Researcher: This site on an Rrf2 family transcriptional regulator from Deferribacterales mixes nonpolar side chains with charged ones, so a nanobody must cover greasy surface without stranding polar groups away from water.

The target is: MAEYITREVDYAIRIVAYLAGKDERIKIDEICKKLYLKRPFVIKIIHKLNKCHILKTYTGKNGGILLAMDVSELSLYDIFQCLGFKTTINICTEKPEHCELNPICNITTFFAGIEKSLVNKLKNAKIKDFIFNDEDLNKM

The starting binder is: QVQLVETGGGLVQPGGSLRLSCTASGFTDEYYIMTWYRQAPGKQRELVAVIFTGTGTTNYTDSVRGRFTISRDNTKNMVYLQMNSLKPEDTAVYYCNVVGNDSWGQGTQVTVSS

Folding the sequences together gives this model.
Amino acid sequence: MAEYITREVDYAIRIVAYLAGKDERIKIDEICKKLYLKRPFVIKIIHKLNKCHILKTYTGKNGGILLAMDVSELSLYDIFQCLGFKTTINICTEKPEHCELNPICNITTFFAGIEKSLVNKLKNAKIKDFIFNDEDLNKM
Amino acid sequence: QVQLVETGGGLVQPGGSLRLSCTASGFTDEYYIMTWYRQAPGKQRELVAVIFTGTGTTNYTDSVRGRFTISRDNTKNMVYLQMNSLKPEDTAVYYCNVVGNDSWGQGTQVTVSS
Repeated sequence: MAEYITREVDYAIRIVAYLAGKDERIKIDEICKKLYLKRPFVIKIIHKLNKCHILKTYTGKNGGILLAMDVSELSLYDIFQCLGFKTTINICTEKPEHCELNPICNITTFFAGIEKSLVNKLKNAKIKDFIFNDEDLNKM
Repeated sequence: QVQLVETGGGLVQPGGSLRLSCTASGFTDEYYIMTWYRQAPGKQRELVAVIFTGTGTTNYTDSVRGRFTISRDNTKNMVYLQMNSLKPEDTAVYYCNVVGNDSWGQGTQVTVSS
């Protein structure tokens, strides 16, 4: 079964939401442990998020990872964009030139409407609304 | 190929203002993540500001927060950096770039001197 969002996007959201509740630098091993994520995958995702300036990484003994953006401004859409995830659902809306029934296709118009609604919901979904607290994670 | 052209630099007195422009071409993405960096002589290039052009989400390095404003015009595929209350320590070559792109433009020189 193929999920709409990828594991990479799903795990990126978890990592960002976890870090959003922290006021100190967090080690990669803690992220892996608390979120039940494998280290190589976490490293790859952190690298991508750092390149987008969503996270900031610090090296050395007192190093770690911090969220670099305001939790009230950072959206799920921003995370999707950072990871290069396309929000299209239908091949005709993604590649209209390859759709045999494009320009008269009501199906394409319908899915374009759904895709626009999805984008708007993602743009309005701010990280502040998804912050994990440590007490909830510790009960898992 | 992504091509980046920075304009708007110049010589200005402390407390003055400048508006930098970044023209980006050669890429097909409707939305992108644009950054402004600066590099002073003998120092490493440092982040100044970022904008996610899809949402308008922005962030700034602490030394410029409240003085600089990054903005966009998606219809012209342009990004701006409005620099107010300029200080001598803002003197640098300013560069824009798109996240994921390894090529840099020539930059634009900003000099803040009395």

How do they meet?

Modeller: Every structure and binding outcome here is a prediction from modelled complexes, with nothing measured. Numbering is sequential along each chain, without an antibody scheme. In the binder's CDR2, Phe52 rests on target Ile54, Met69 and Asp78, while Thr55 and Thr57 hydrogen-bond to that aspartate. Binder Ile33 and Val99 touch target Cys52, and the framework meets target His53.

Researcher: What is the expected affinity change for the variant with T55N and T57S in CDR2 and V99N in CDR3?

Modeller: A large decrease, so the starting design remains the current lead. No reliable pose emerges to show what becomes of the threonines' bonds to target Asp78 or the valine's packing, and no single edit can be blamed.

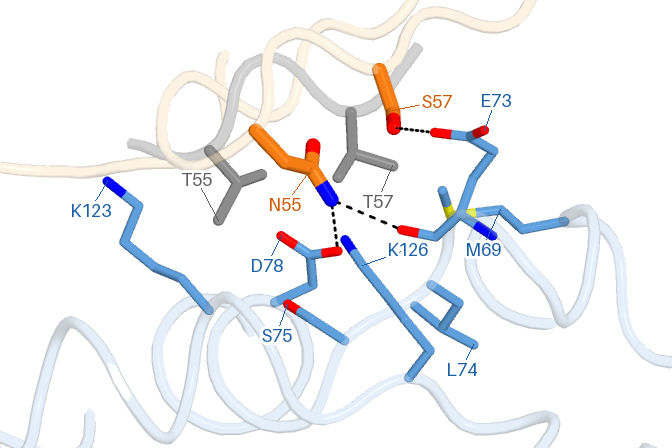
T55N and T57S near target Glu73, Asp78 and Lys123, with old side chains gray, new ones orange and target residues blue. Here and below, any dashes link polar atoms that lie close in one sampled model; the text follows the consensus of the predictions, so the two can differ.

Researcher: Consider F52Y. Does it raise, lower or preserve binding?

Modeller: It lowers predicted binding and is dropped. Tyrosine keeps the phenylalanine's packing and adds a hydrogen bond to the backbone of target Cys52. That bond may not repay the cost of removing water from the hydroxyl.

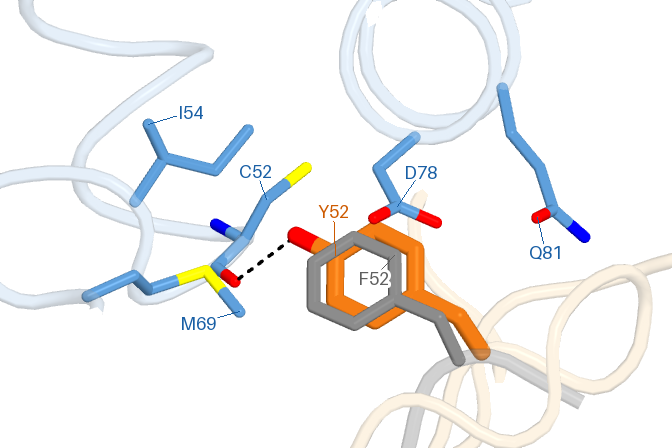
F52Y among target Cys52, Ile54, Met69 and Asp78.

Researcher: Say what Y31S in CDR1, T57S in CDR2 and G100D in CDR3 do to the interaction.

Modeller: They tighten the modelled interaction, and all three carry forward. Binder Tyr31 only grazed target Tyr77 and Gln81, whereas the smaller serine hydrogen-bonds to both. Binder Ser57 keeps the bonds to target Asp78 and the Glu73 backbone, and Asp100 brushes target Gln81, where glycine had no lasting contact. The new bonds are a plausible cause, though not isolated.

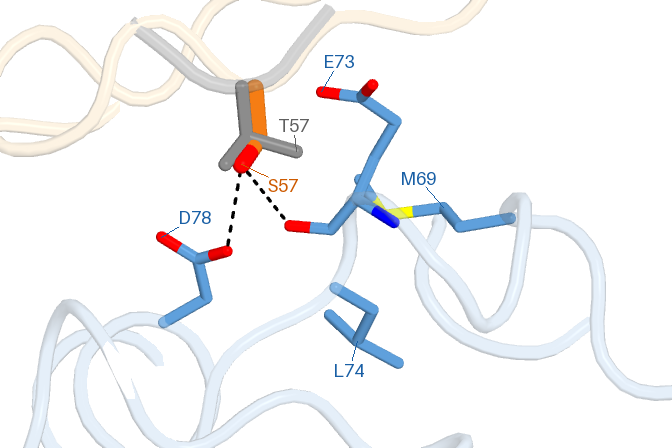
T57S beside target Met69, Glu73 and Asp78.

Researcher: How does F52W affect recognition of the target?

Modeller: Predicted recognition suffers greatly, so phenylalanine stays. The tryptophan variant has no dependable pose. Its double ring may be too large for the space by target Ile54, Met69 and Asp78.

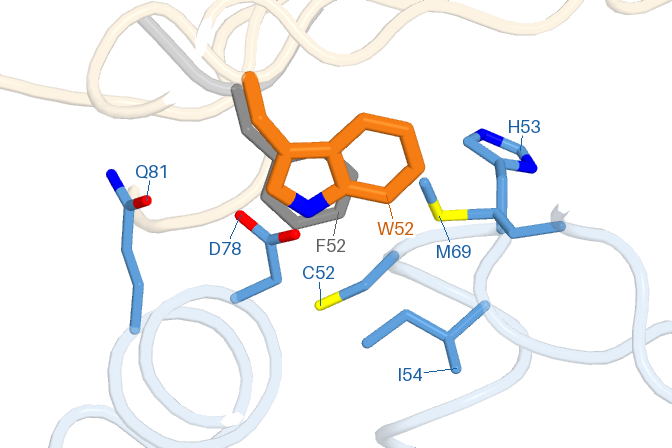
F52W with target Cys52, Ile54, Met69 and Asp78.

Researcher: Is the variant with Y32T in CDR1 and S57A and N59H in CDR2 stronger or weaker than the current lead?

Modeller: Neither; it is predicted to be about on par, and is not adopted. Alanine gives up both hydrogen bonds of binder Ser57, and His59 keeps the bond to target Ala68 but not His53. Target Gln81 gains a bond from the binder's Thr32 backbone and loses one from Ser31. A salt bridge forms from binder Asp100 to target Lys51, while that from binder Asp29 to target Lys86 disappears. Gains and losses may cancel.

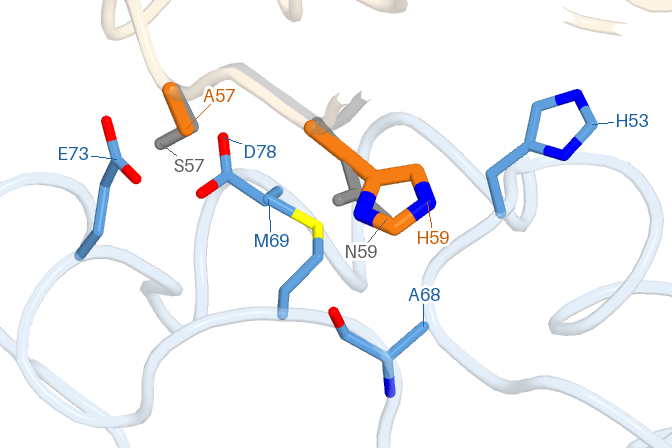
N59H and S57A near target His53, Ala68, Glu73 and Asp78.

Researcher: With S57R, would the binder hold on more firmly?

Modeller: No, less firmly by prediction, so serine stays. Arginine forms salt bridges with target Glu73 and Asp78 but approaches the positive Lys126. Binder Tyr37 and Val50 also lose contacts with target His53, though others form there. Repulsion and rearrangement may outweigh the bridges.

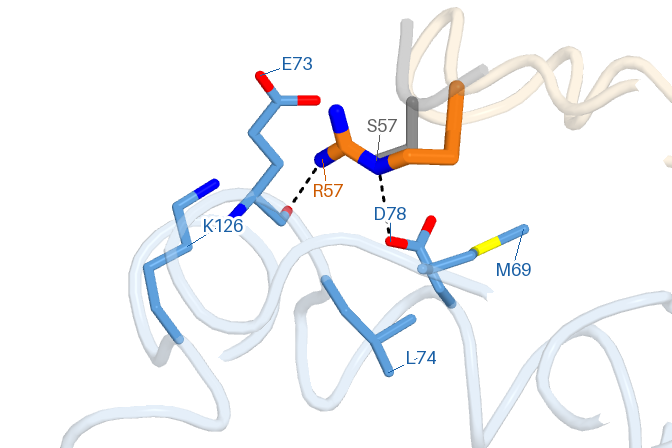
S57R among target Glu73, Asp78 and Lys126.

Researcher: What affinity change is expected from S31L, F52R and T55R?

Modeller: A large decrease, and none is kept. Without a trustworthy pose, I can only infer why: leucine lacks the hydroxyl that bonded to target Tyr77 and Gln81, and two long cations replace snugly packed side chains, one beside target Lys123.

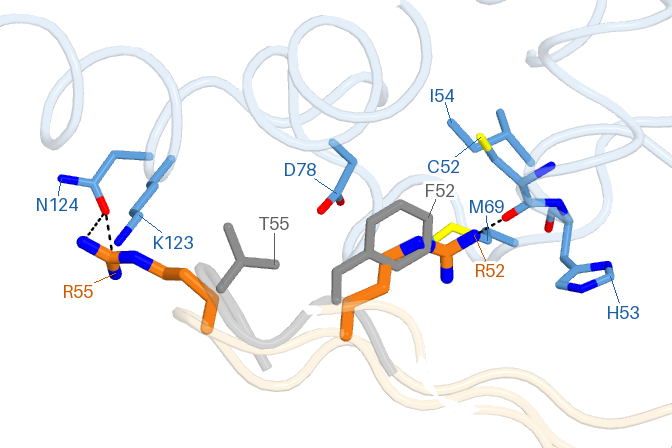
F52R and T55R near target Ile54, Met69, Asp78 and Lys123.

Researcher: Consider D29R and I33V in CDR1, with T55D. Do they raise, lower or preserve binding?

Modeller: They lower computed binding and are set aside. Binder Arg29 forfeits the salt bridge to target Lys86, while Val33 keeps the isoleucine's partners. Binder Asp55 bonds to target Ser75, but puts a negative charge beside Asp78, where threonine offered a hydrogen bond. Either charge change could be responsible.

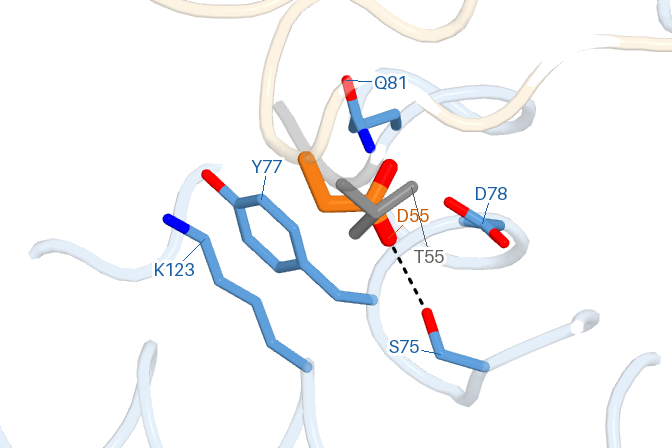
T55D beside target Ser75, Asp78 and Lys123.

Researcher: Say what E30D and S31D in CDR1, with N59S, do to the interaction.

Modeller: They are predicted to tighten it, and this variant becomes the current lead. Binder Asp31 keeps a bond to target Tyr77, packs against it, and trades the Gln81 bonds for a salt bridge with Lys123. Binder Ser59 retains the bonds to the backbone of target His53 and Ala68 and also engages the histidine's side chain, perhaps because it is shorter. Binder Asp62 gains a bridge to target Lys56. Position 30 makes no lasting contact either way.

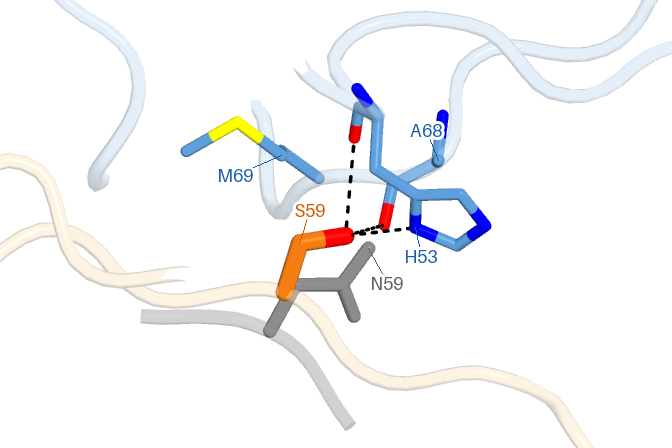
N59S with target His53, Ala68 and Met69.

Researcher: Help me understand the effect of F52I, S57Y and S59N on recognition.

Modeller: Modelled recognition suffers badly, and the current lead stands. The variant cannot be placed with confidence. It removes the ring lying on target Ile54 and Met69 and enlarges two small hydrogen-bonding residues, so CDR2 may no longer fit.

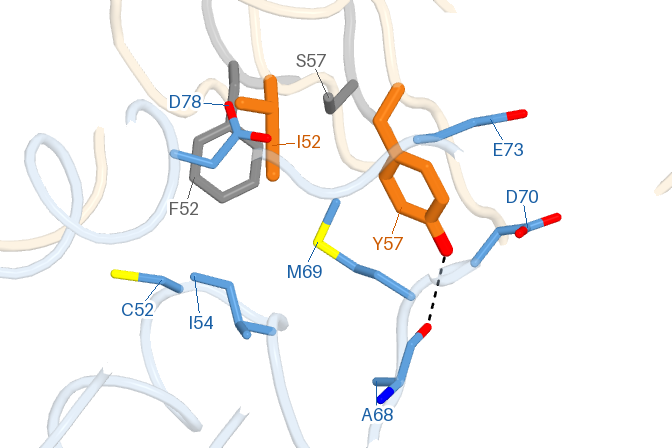
F52I and S57Y near target Ile54, Met69, Glu73 and Asp78.

Researcher: Is the variant with Y32F, F52P and D100E a stronger or weaker binder?

Modeller: Far weaker by prediction, so it is discarded. It has no credible pose. Binder Tyr32 only skimmed target Gln81, and glutamate keeps the charge that paired with target Lys51. That makes proline my main suspect, since it removes the ring and constrains the backbone.

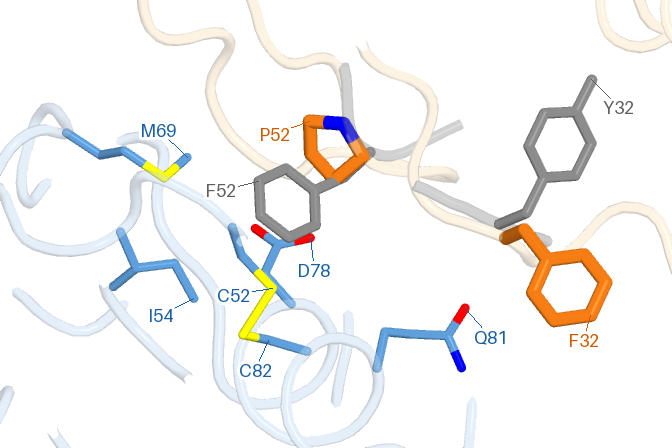
F52P and Y32F laid onto the earlier design's pose, near target Ile54, Met69 and Gln81.

Researcher: Would D29N, F52M and S57N give a firmer hold?

Modeller: No, the expected hold is less firm, and none carries forward. Binder Met52 and Asn57 keep their predecessors' partners, but neutral Asn29 loses the bridge to target Lys86. The binder's Asp100 bridge and Thr58 backbone bond also vanish. Those losses, or methionine's flexibility, may explain it.

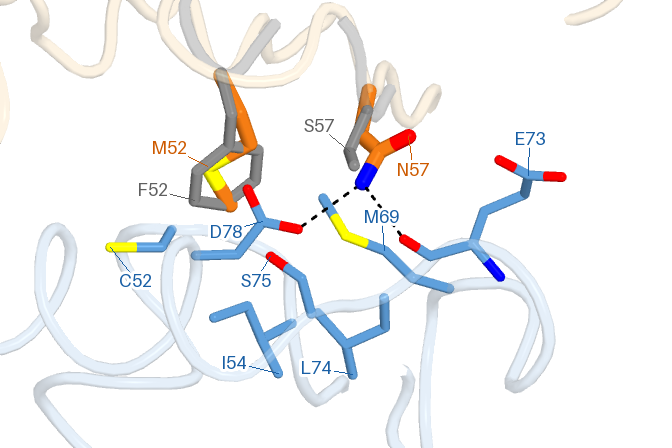
F52M and S57N among target Ile54, Met69, Glu73 and Asp78.

Researcher: What is the expected affinity change for D31F?

Modeller: A large decrease, so aspartate stays. Phenylalanine loses the hydrogen bond to target Tyr77 and the salt bridge to Lys123, and merely brushes Gln81. Binder Ser59 also loses its bonds to target His53. This lone edit suggests that polar pairing matters more here than nonpolar bulk.

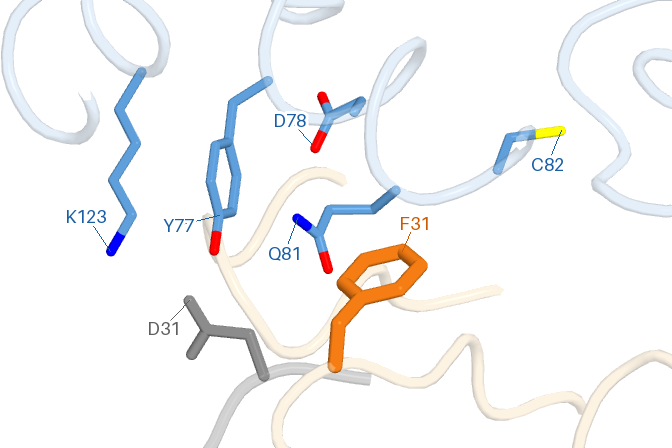
D31F near target Tyr77, Gln81 and Lys123.

Researcher: Consider N101G in CDR3. Does it raise, lower or preserve binding?

Modeller: It raises predicted binding and joins the current lead. The contacts do not explain why: neither residue touches the target steadily, and binder Val50 loses its packing against target Cys52.

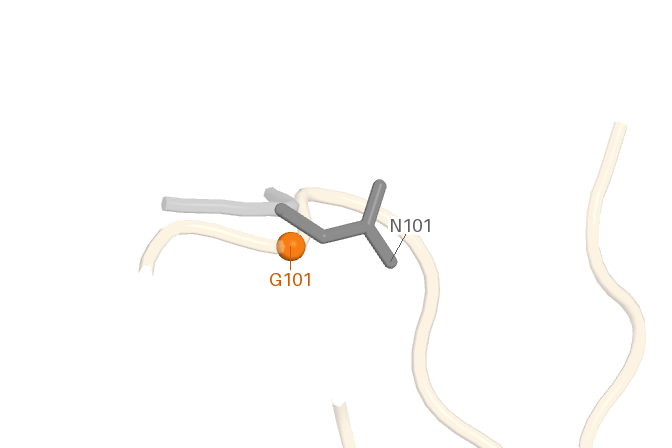
N101G, with no target residue close enough to be drawn.

Researcher: Say what D31Y does to the interaction.

Modeller: It loosens the computed interaction and is dropped. Tyrosine only skims target Tyr77, Gln81 and Lys123. Its hydroxyl apparently cannot replace the aspartate's hydrogen bond and charge pairing.

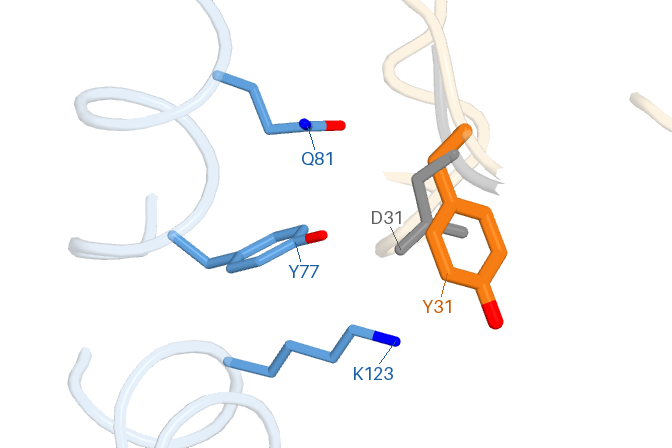
D31Y beside target Tyr77, Gln81 and Lys123.

Researcher: How do T55S, S57R and V99N affect recognition?

Modeller: Predicted recognition suffers greatly, leaving the current lead in place. Binder Ser55 still bonds to target Asp78, but without threonine's methyl it no longer packs against Tyr77, Asp78 or Lys123. Binder Arg57 again bridges the target's acids while nearing its Lys126, and Asn99 loses the valine's contact with target Cys52. These costs may add up.

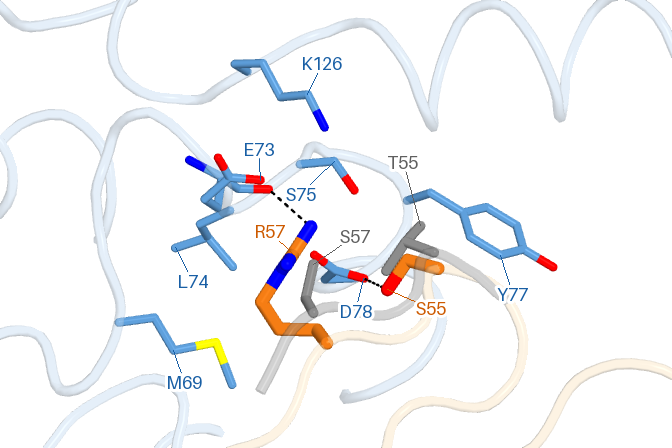
S57R and T55S near target Glu73, Tyr77, Asp78 and Lys126.

Researcher: Is the T58L variant, in CDR2, stronger or weaker than the current lead?

Modeller: Neither; it is modelled as about equal, and threonine stays. Leucine loses a backbone hydrogen bond to target Glu73 and lightly touches that residue and Met69, which suggests the bond contributes little.

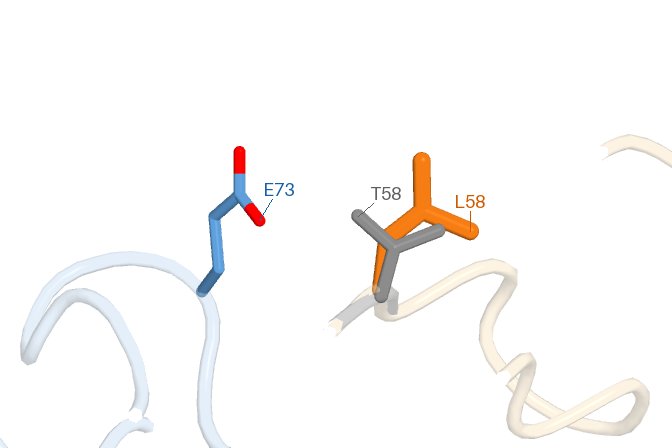
T58L beside target Glu73.

Researcher: Which design is best overall?

Modeller: The one differing from the start by E30D, Y31D, T57S, N59S, G100D and N101G. It is predicted to bind far better than the start, with a confidently modelled interface.

Its sequence is: QVQLVETGGGLVQPGGSLRLSCTASGFTDDDYIMTWYRQAPGKQRELVAVIFTGTGSTSYTDSVRGRFTISRDNTKNMVYLQMNSLKPEDTAVYYCNVVDGDSWGQGTQVTVSS

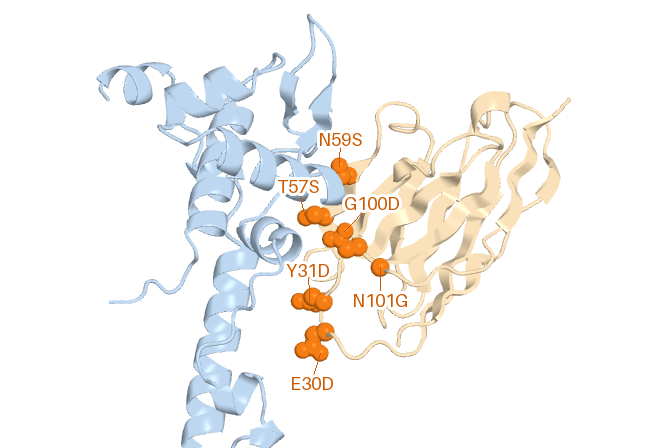
The whole final complex, with the target pale blue, the binder pale orange and side chains that differ from the start as orange spheres.

Researcher: What does this target want from a binder?

Modeller: The predictions favor a nonpolar center ringed by compact polar side chains. Binder Phe52 covers target Cys52, Ile54, Met69 and Asp78, while binder Asp31 pairs with target Tyr77 and Lys123. Single edits support both choices.

With less certainty, since the evidence is mostly from combined edits, they favor small hydroxyl residues in CDR2: Thr55 for target Asp78, Ser57 for target Glu73 and Asp78, and Ser59 for target His53 and Ala68. Binder Ile33, Leu47 and Val99 supply packing, and Asp62 and Asp100 meet target Lys56 and Lys51. Glycine is favored at binder position 101 for unexplained reasons, and position 58 tolerates leucine.

In the binder, the predictions argue against phenylalanine or tyrosine at 31, tyrosine or tryptophan at 52, arginine at 57 and probably an acid at 55. An extra hydrogen bond or salt bridge is not enough to justify an edit, because the whole side chain has to suit its surroundings.